Target, a FAM50A/XAP5 C-terminal domain-containing protein: MEEEENRLREELRQEWELKQEKIKSEEIEITFSYWDGSGHRKTVKMKKGNTIQNFLQRALEVLRKDFSELRSAGVEQLMYIKEDLIIPHHHSFYDFIVTKARGKSGPLFSFDVHDDIRLVNDATVEKDESHAGKVVLRSWYEKNKHIFPASRWEPYDPEKKWDKYTIR

Starting minibinder: GMTIEEFIELLVEHGLLKEFVKLVKARKKGKLSAKKLKRRVREMFHFHFDDDEVERMMKFLEANGLFDPSEDDEEEEEQ

In silico complex, binder last:
Amino acid sequence: MEEEENRLREELRQEWELKQEKIKSEEIEITFSYWDGSGHRKTVKMKKGNTIQNFLQRALEVLRKDFSELRSAGVEQLMYIKEDLIIPHHHSFYDFIVTKARGKSGPLFSFDVHDDIRLVNDATVEKDESHAGKVVLRSWYEKNKHIFPASRWEPYDPEKKWDKYTIR
Amino acid sequence: GMTIEEFIELLVEHGLLKEFVKLVKARKKGKLSAKKLKRRVREMFHFHFDDDEVERMMKFLEANGLFDPSEDDEEEEEQ
């Protein structure tokens, strides 16, 4: 009786883990802009299970070919800004996708045709200039945080809830 | 939101764990499509929980991929 219940609990837990690992292994493309005062757009392939730290390492490898200030930079010197929110490095894309996380102006991430938008072609025409995340040197941010656009950036807080009918 | 541990405890508290695992196994064996699994799970929950709680539990399961279609899904297969 207790042995059967414990076995069934573990079996269900294992099934749930398998489904989560399948989701985490799904490939996504991340379009971002390296921001030094103007946008420099790039795209990298990642998996939903990758962290922001993983993404920033990949982005740095791509960017240092074009930007000499990044040749000796480490990932810890980079920030990732999405929808004016400064995203901590330890989160995964999976975390945002499964919680359907929202920023101030809409969903933080939209990667496939199964999002809430019915007309997929409209969604697949990326709003890349207005929706692409920014990769930023922390030193640039500290020098420029008092002026637009950096003056609008604030830390992401997963505990913060936006009221349905409250608009900024 | 609801965790897998909270969900399991709800099933245990209402004596549904064995029945739910049977449905998950039937899904794995290809005896139920994702659509049919969703319907049977919702029916099972409605006998035991009010509408608000059923909605919570169904949203948890959907967000965690339980009802995602698979490449092997066929709508007409039922055992």

The site lay mainly along the target's N-terminal helix, where Leu8, Leu12 and Trp16 offered a hydrophobic strip bordered by charged residues, including Glu4, Arg9, Glu11, Arg13 and Glu15. The binder's first two helices covered this strip, and its fourth reached Trp16. All structures and binding outcomes here came from computation, not experiment. Residues belong to the binder unless labelled as the target's.

## Mutant 1: Leu11 and Lys18

In the first mutant, p.Leu11Met changed a helix 1 residue that grazed target Leu12, and p.Lys18His replaced a helix 2 lysine that paired with target Glu4 and rested on target Leu8. It ranked level with the starting design, which remained the current lead. Met11 made no lasting contact, while His18 kept the packing without the salt bridge, suggesting that this charge pair was dispensable.

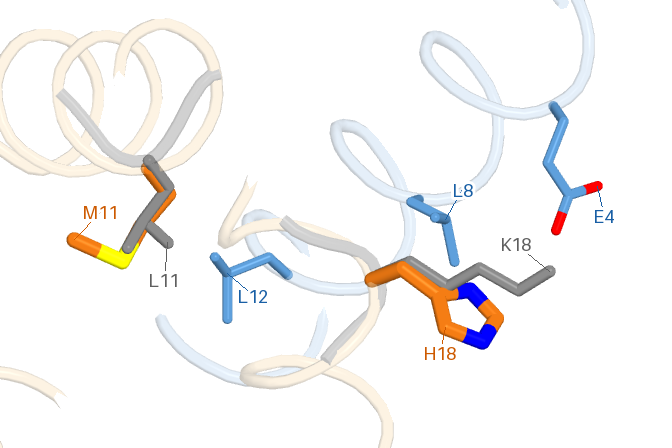
Mutations p.Leu11Met and p.Lys18His near target Glu4, Leu8 and Leu12, with old side chains gray, new ones orange and target residues blue. These views use one predicted model apiece and draw its polar contacts as dashes; the text counts only contacts that most of the models share.

## Mutant 2: Lys25 and Asn64

Lys25, in helix 2, formed a salt bridge with target Glu11 close to target Arg7, while Asn64, in helix 4, packed against and hydrogen-bonded to target Trp16. With p.Lys25Pro and p.Asn64Glu, the design ranked lower. No reliable binding mode emerged. Proline may have disrupted the helix, although the glutamate could also have contributed.

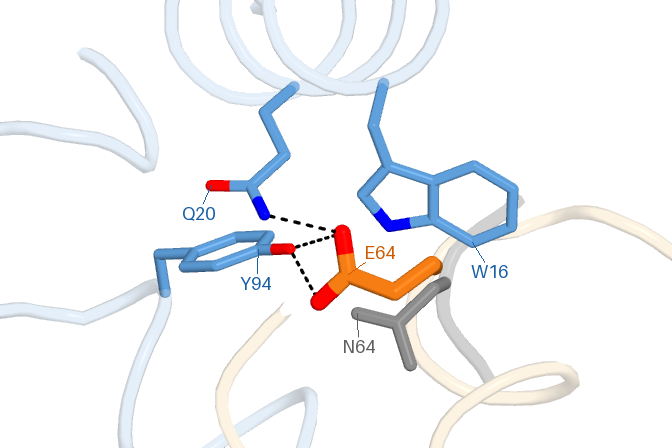
Mutation p.Asn64Glu with target Trp16, Gln20 and Tyr94.

## Mutant 3: Glu5 and Gly65

Here p.Glu5Arg reversed a helix 1 charge paired with target Arg13, and p.Gly65Ile enlarged a loop residue lying lightly against target Lys19 and Ile23. The result was expected to be a weaker binder. Its placement was uncertain, so charge repulsion and the loss of glycine's backbone freedom were only possible explanations.

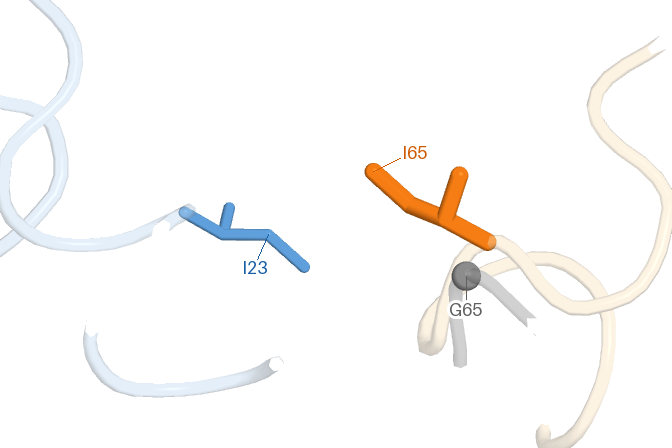
Mutation p.Gly65Ile beside target Ile23.

## Mutant 4: Glu9

On its own, p.Glu9Asp shortened the helix 1 acid that paired with target Arg9. The ranking hardly moved. Aspartate preserved the salt bridge, the flexible arginine apparently accommodating either length.

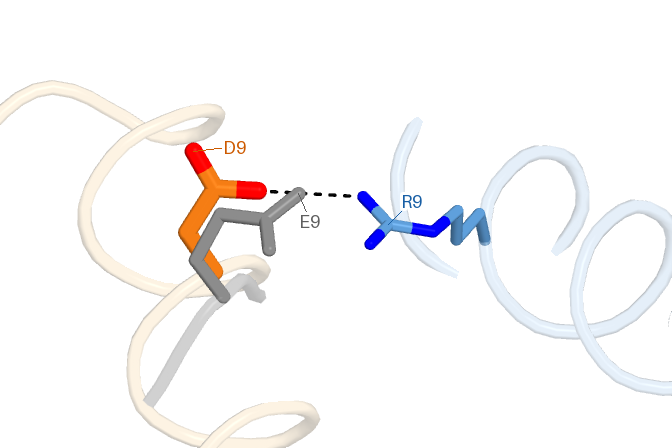
Mutation p.Glu9Asp opposite target Arg9.

## Mutant 5: Glu9 and Val12

The same acid was next changed by p.Glu9Arg, together with p.Val12Ile at a residue resting on target Glu5. This mutant ranked below the current lead. The new arginine found no stable partner, although Ile12 touched target Glu5 and Arg9, and Asn64 gained a hydrogen bond to target Tyr94. Exchanging a salt bridge for like charges was the likelier cost, though it was not tested alone.

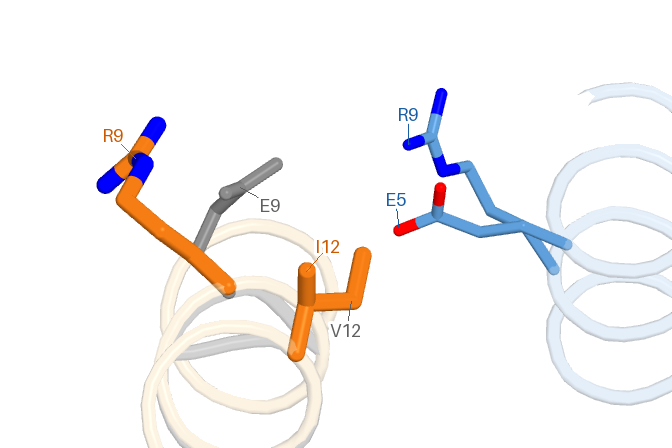
Mutations p.Glu9Arg and p.Val12Ile near target Glu5 and Arg9, with the old binder superimposed on the new pose.

## Mutant 6: Lys59 and Ala63

Helix 4 received p.Lys59Asp, at a residue without a regular partner, and p.Ala63Val, at one that only brushed target Val98. Expected to be a stronger binder, the mutant became the current lead. Asp59 formed a salt bridge with target Lys100, and Val63 packed against target Val98 and Lys100. Removing a positive charge near that lysine, improving hydrophobic contact, or both may have helped.

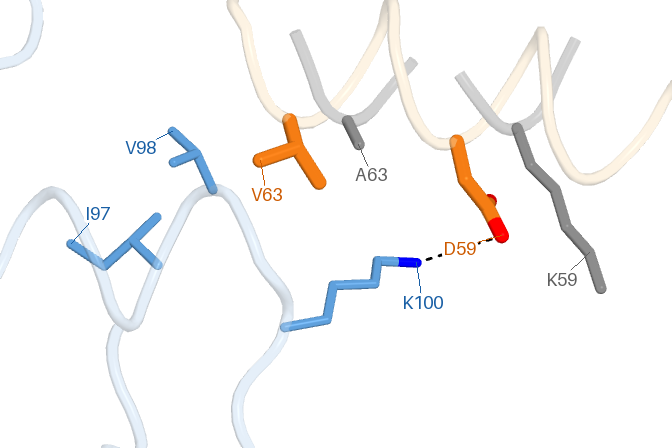
Mutations p.Lys59Asp and p.Ala63Val with target Ile97, Val98 and Lys100.

## Mutant 7: Glu62 and Leu66

Glu62, in helix 4, had no consistent contact, and Leu66, in the following loop, just reached target Lys19. The mutant carrying p.Glu62Gln and p.Leu66Phe ranked higher and took over as the current lead. Gln62 remained unengaged, whereas Phe66 lay against target Leu12, Trp16 and Lys19, and Phe60 left target Trp16. The aromatic ring's broader coverage of the hydrophobic strip probably explained the gain.

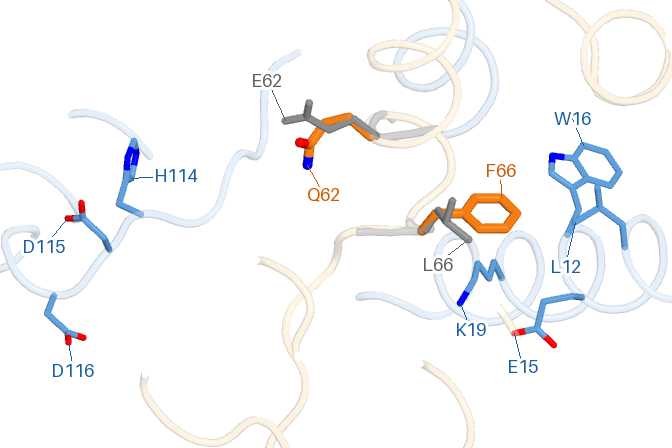
Mutations p.Glu62Gln and p.Leu66Phe among target Leu12, Glu15, Trp16, Lys19 and His114 to Asp116.

## Mutant 8: Ile8 and Leu11

Helix 1 was changed by p.Ile8Tyr and p.Leu11Tyr. Ile8 had packed against target Arg9 and Leu12, and Leu11 had skimmed the latter. The design ranked far lower. Tyr8 retained only target Arg9, Tyr11 had no lasting contact, and Phe7, Val12 and Leu17 each lost packing. The bulky rings may have disturbed the close fit between the helices.

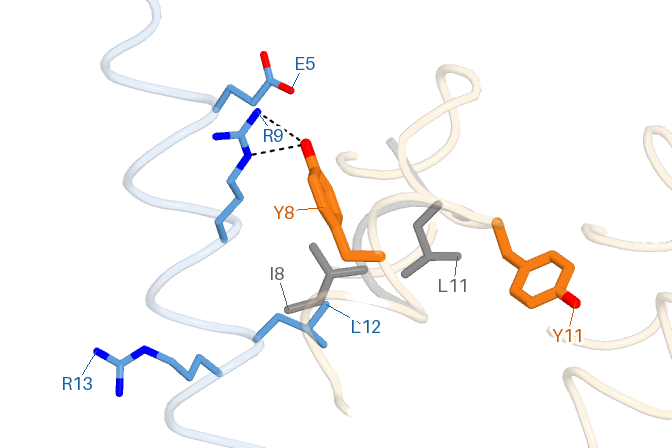
Mutations p.Ile8Tyr and p.Leu11Tyr near target Glu5, Arg9, Leu12 and Arg13.

## Mutant 9: Lys25 and Asp59

Mutations p.Lys25Asn and p.Asp59Gln neutralized the residues forming salt bridges with target Glu11 and Lys100, respectively. Predicted binding was essentially unchanged. Asn25 hydrogen-bonded to the glutamate and Gln59 leaned on the lysine, while Asp68 gained a salt bridge to target Lys22. Neither original charge seemed essential.

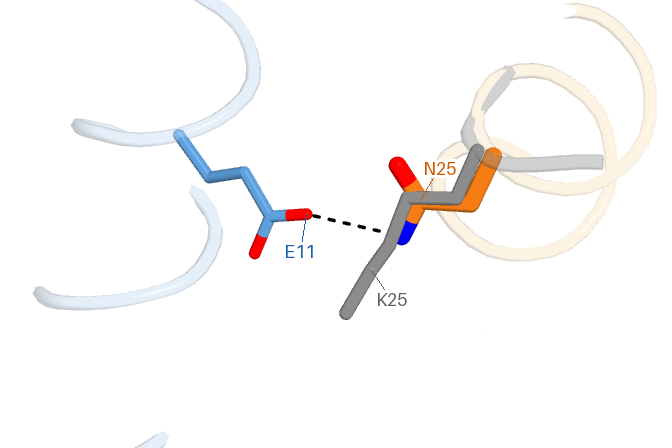
Mutation p.Lys25Asn beside target Glu11.

## Mutant 10: Leu11 and Leu17

This mutant combined p.Leu11Val, at the fringe of target Leu12, with p.Leu17Phe, where helix 2 met target Leu8 and Arg9. It was expected to be a much weaker binder. Phe17 kept both contacts and added target Glu5, but Val11 made none, and Phe7, Val12 and Lys18 lost packing. The ring may have wedged the surfaces apart, or the branched valine may have unsettled helix 1.

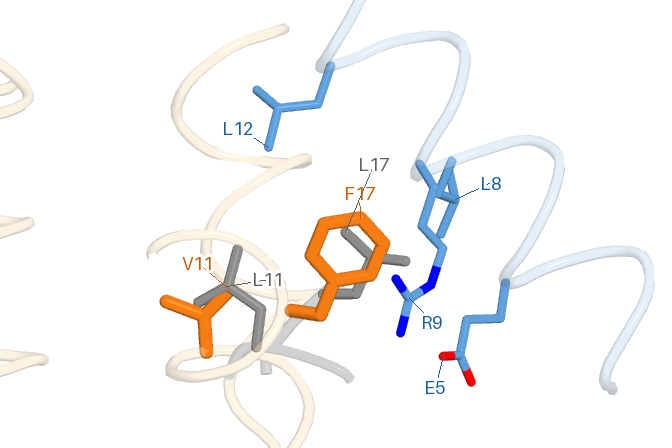
Mutations p.Leu11Val and p.Leu17Phe near target Glu5, Leu8, Arg9 and Leu12.

## Mutant 11: Met44 and Asp59

Met44, in helix 3, had no regular target contact, and Asp59 paired with target Lys100. Introducing p.Met44Leu and p.Asp59Glu left the design on a par with the current lead. Leu44 stayed out of the interface, and Glu59 kept the salt bridge. New charge pairs from Asp68 and Glu71 to target Lys22 and Lys19 brought no evident benefit.

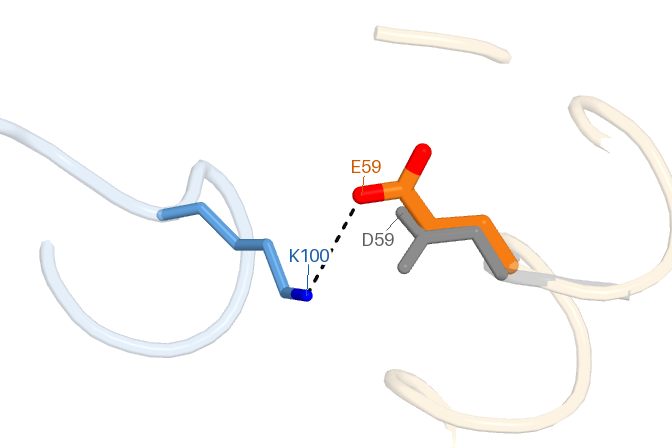
Mutation p.Asp59Glu opposite target Lys100.

## Mutant 12: Ile4 and Lys25

Mutation p.Ile4Leu altered a helix 1 contact with target Trp16, while p.Lys25Gln replaced the charged partner of target Glu11. The mutant ranked about the same. Leu4 touched target Arg13 as well as Trp16, and Gln25 hydrogen-bonded to target Glu11, although Ile8 slipped off target Leu12. Both replacements apparently filled their predecessors' roles.

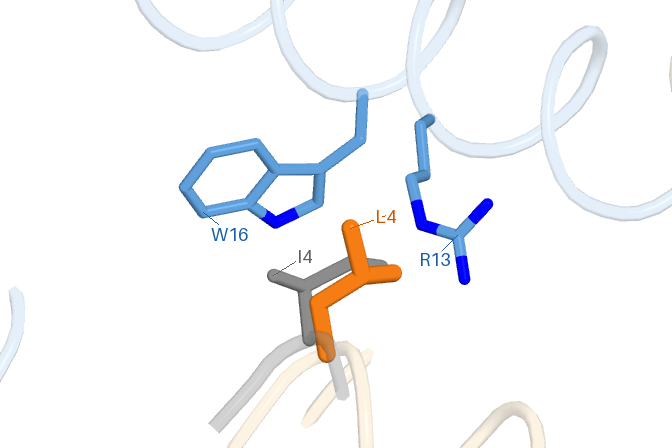
Mutation p.Ile4Leu with target Arg13 and Trp16.

## Mutant 13: Asn64

In the current lead, Asn64 packed against target Trp16 and hydrogen-bonded to it and to target Gln20, which its backbone also bound. With p.Asn64Ala alone, the design ranked higher and was carried forward. Only the backbone bond survived, while Val12 gained packing on target Arg9, and Asp68 and Glu71 paired with target Lys22 and Lys19. Alanine may have stabilized the helix or avoided the cost of burying an amide; the contacts themselves gave no clear explanation.

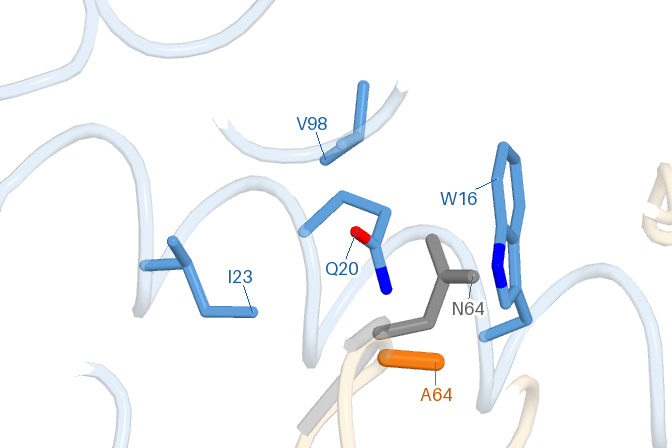
Mutation p.Asn64Ala among target Trp16, Gln20, Ile23 and Val98.

## Mutant 14: Phe66

Another single mutation, p.Phe66Asp, replaced the ring resting on target Leu12, Trp16 and Lys19. A far weaker binder was expected. Asp66 held no contact, the binder shifted, and Asp68 and Glu71 lost salt bridges, although Phe60 returned to target Trp16. A small charged group was presumably a poor cover for this largely nonpolar patch.

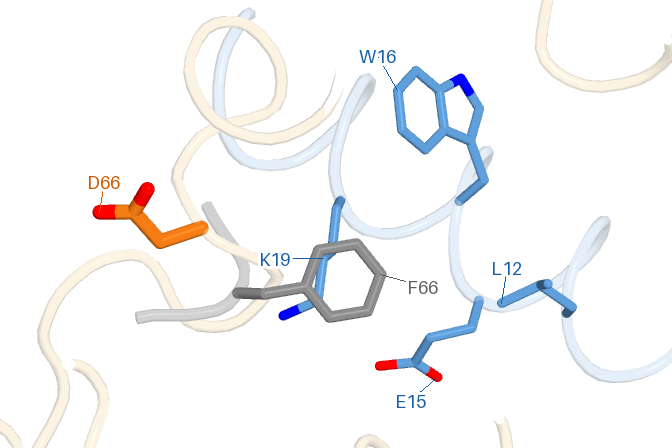
Mutation p.Phe66Asp near target Leu12, Glu15, Trp16 and Lys19.

## Mutant 15: Gln62 and Glu71

Gln62 lightly touched target His114 and Asp115, and Glu71, in the tail, paired with target Lys19 and Lys22. Mutations p.Gln62Glu and p.Glu71Pro made little difference to the ranking. Neither new residue engaged the target, and Asp68 also lost its salt bridge. The tail's charge pairs thus seemed minor, and the harmless reversion at 62 pointed to Phe66 as the source of the gain in mutant 7.

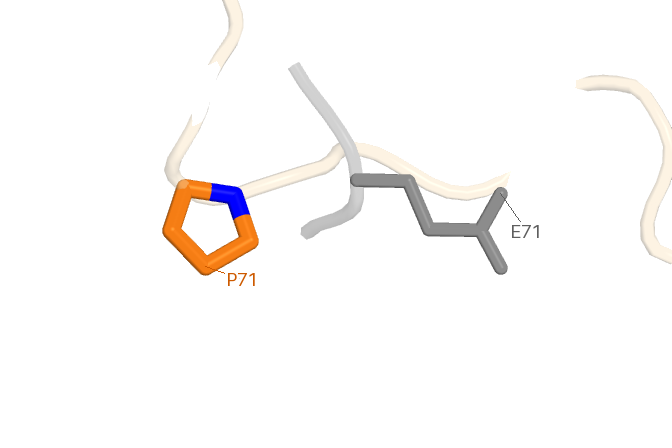
Mutation p.Glu71Pro, with the old binder superimposed on the new pose and no target residue near enough to draw.

## Mutant 16: Phe7 and Pro69

Next came p.Phe7Leu, where helix 1 touched target Leu12, and p.Pro69Gly, where the tail touched target Asp115. The mutant kept pace with the current lead. Both contacts disappeared, as did salt bridges from Asp68 and Glu71, while Phe60 met target Trp16. Neither original side chain appeared indispensable.

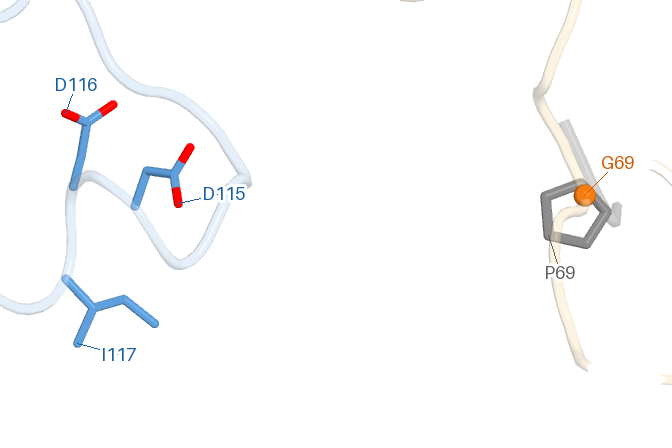
Mutation p.Pro69Gly near target Asp115, Asp116 and Ile117.

## Mutant 17: Asp59 and Asp68

Mutation p.Asp59Ser replaced the acid facing target Lys100, and p.Asp68Glu lengthened one that paired with target Lys22 near target Glu26. Expected binding stayed similar. Ser59 hydrogen-bonded to target Lys100 and Val63 packed against it, perhaps compensating for the lost charge. Glu68 and Glu71 disengaged, again suggesting a loosely held tail.

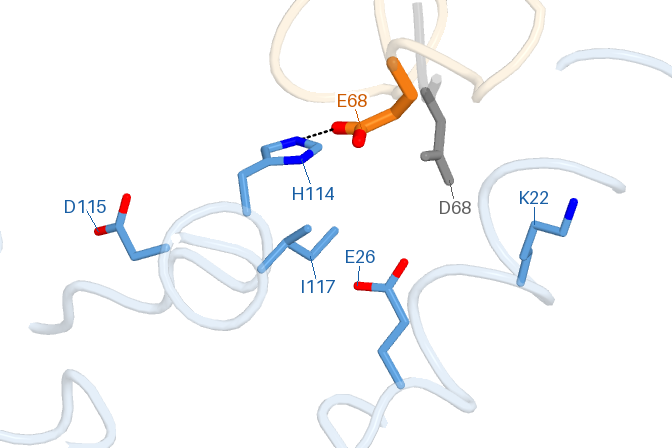
Mutation p.Asp68Glu with target Lys22, Glu26, His114, Asp115 and Ile117.

## The resulting design and the target's preferences

Mutant 13 was the best overall, carrying p.Lys59Asp, p.Glu62Gln, p.Ala63Val, p.Asn64Ala and p.Leu66Phe. It ranked far higher than the starting design and had a confidently predicted interface.

Final sequence: GMTIEEFIELLVEHGLLKEFVKLVKARKKGKLSAKKLKRRVREMFHFHFDDDEVERMMDFLQVAGFFDPSEDDEEEEEQ

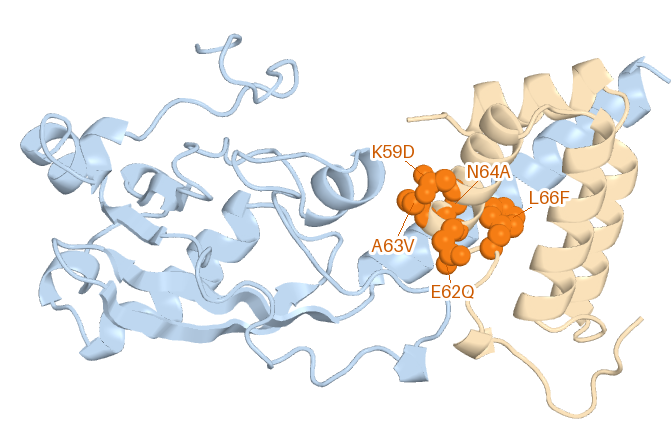
The final complex, with the target pale blue, the binder pale orange and side chains that differ from the start as orange spheres.

The predictions favored close hydrophobic coverage of target Leu8, Leu12 and Trp16. The clearest preferences were phenylalanine at binder position 66 and a small alanine at 64. Aliphatic residues at 4, 8 and 17, along with Phe20 and Val21, covered more of the strip, and Val63 met target Val98.

Around this core, the predictions favored acids at 5 and 9, facing target Arg13 and Arg9, although the evidence came largely from paired mutations. Positions 25 and 59 accepted neutral polar side chains as readily as oppositely charged partners for target Glu11 and Lys100, and the tail's salt bridges mattered little.

The clearest change to avoid was aspartate at 66. The predictions also disfavored, always in pairs that left individual blame uncertain, aromatic rings at 8 or 17 with tyrosine or valine at 11, proline at 25 with glutamate at 64, and arginine facing the target's arginines at 5 or 9, accompanied by isoleucine at 65 or 12.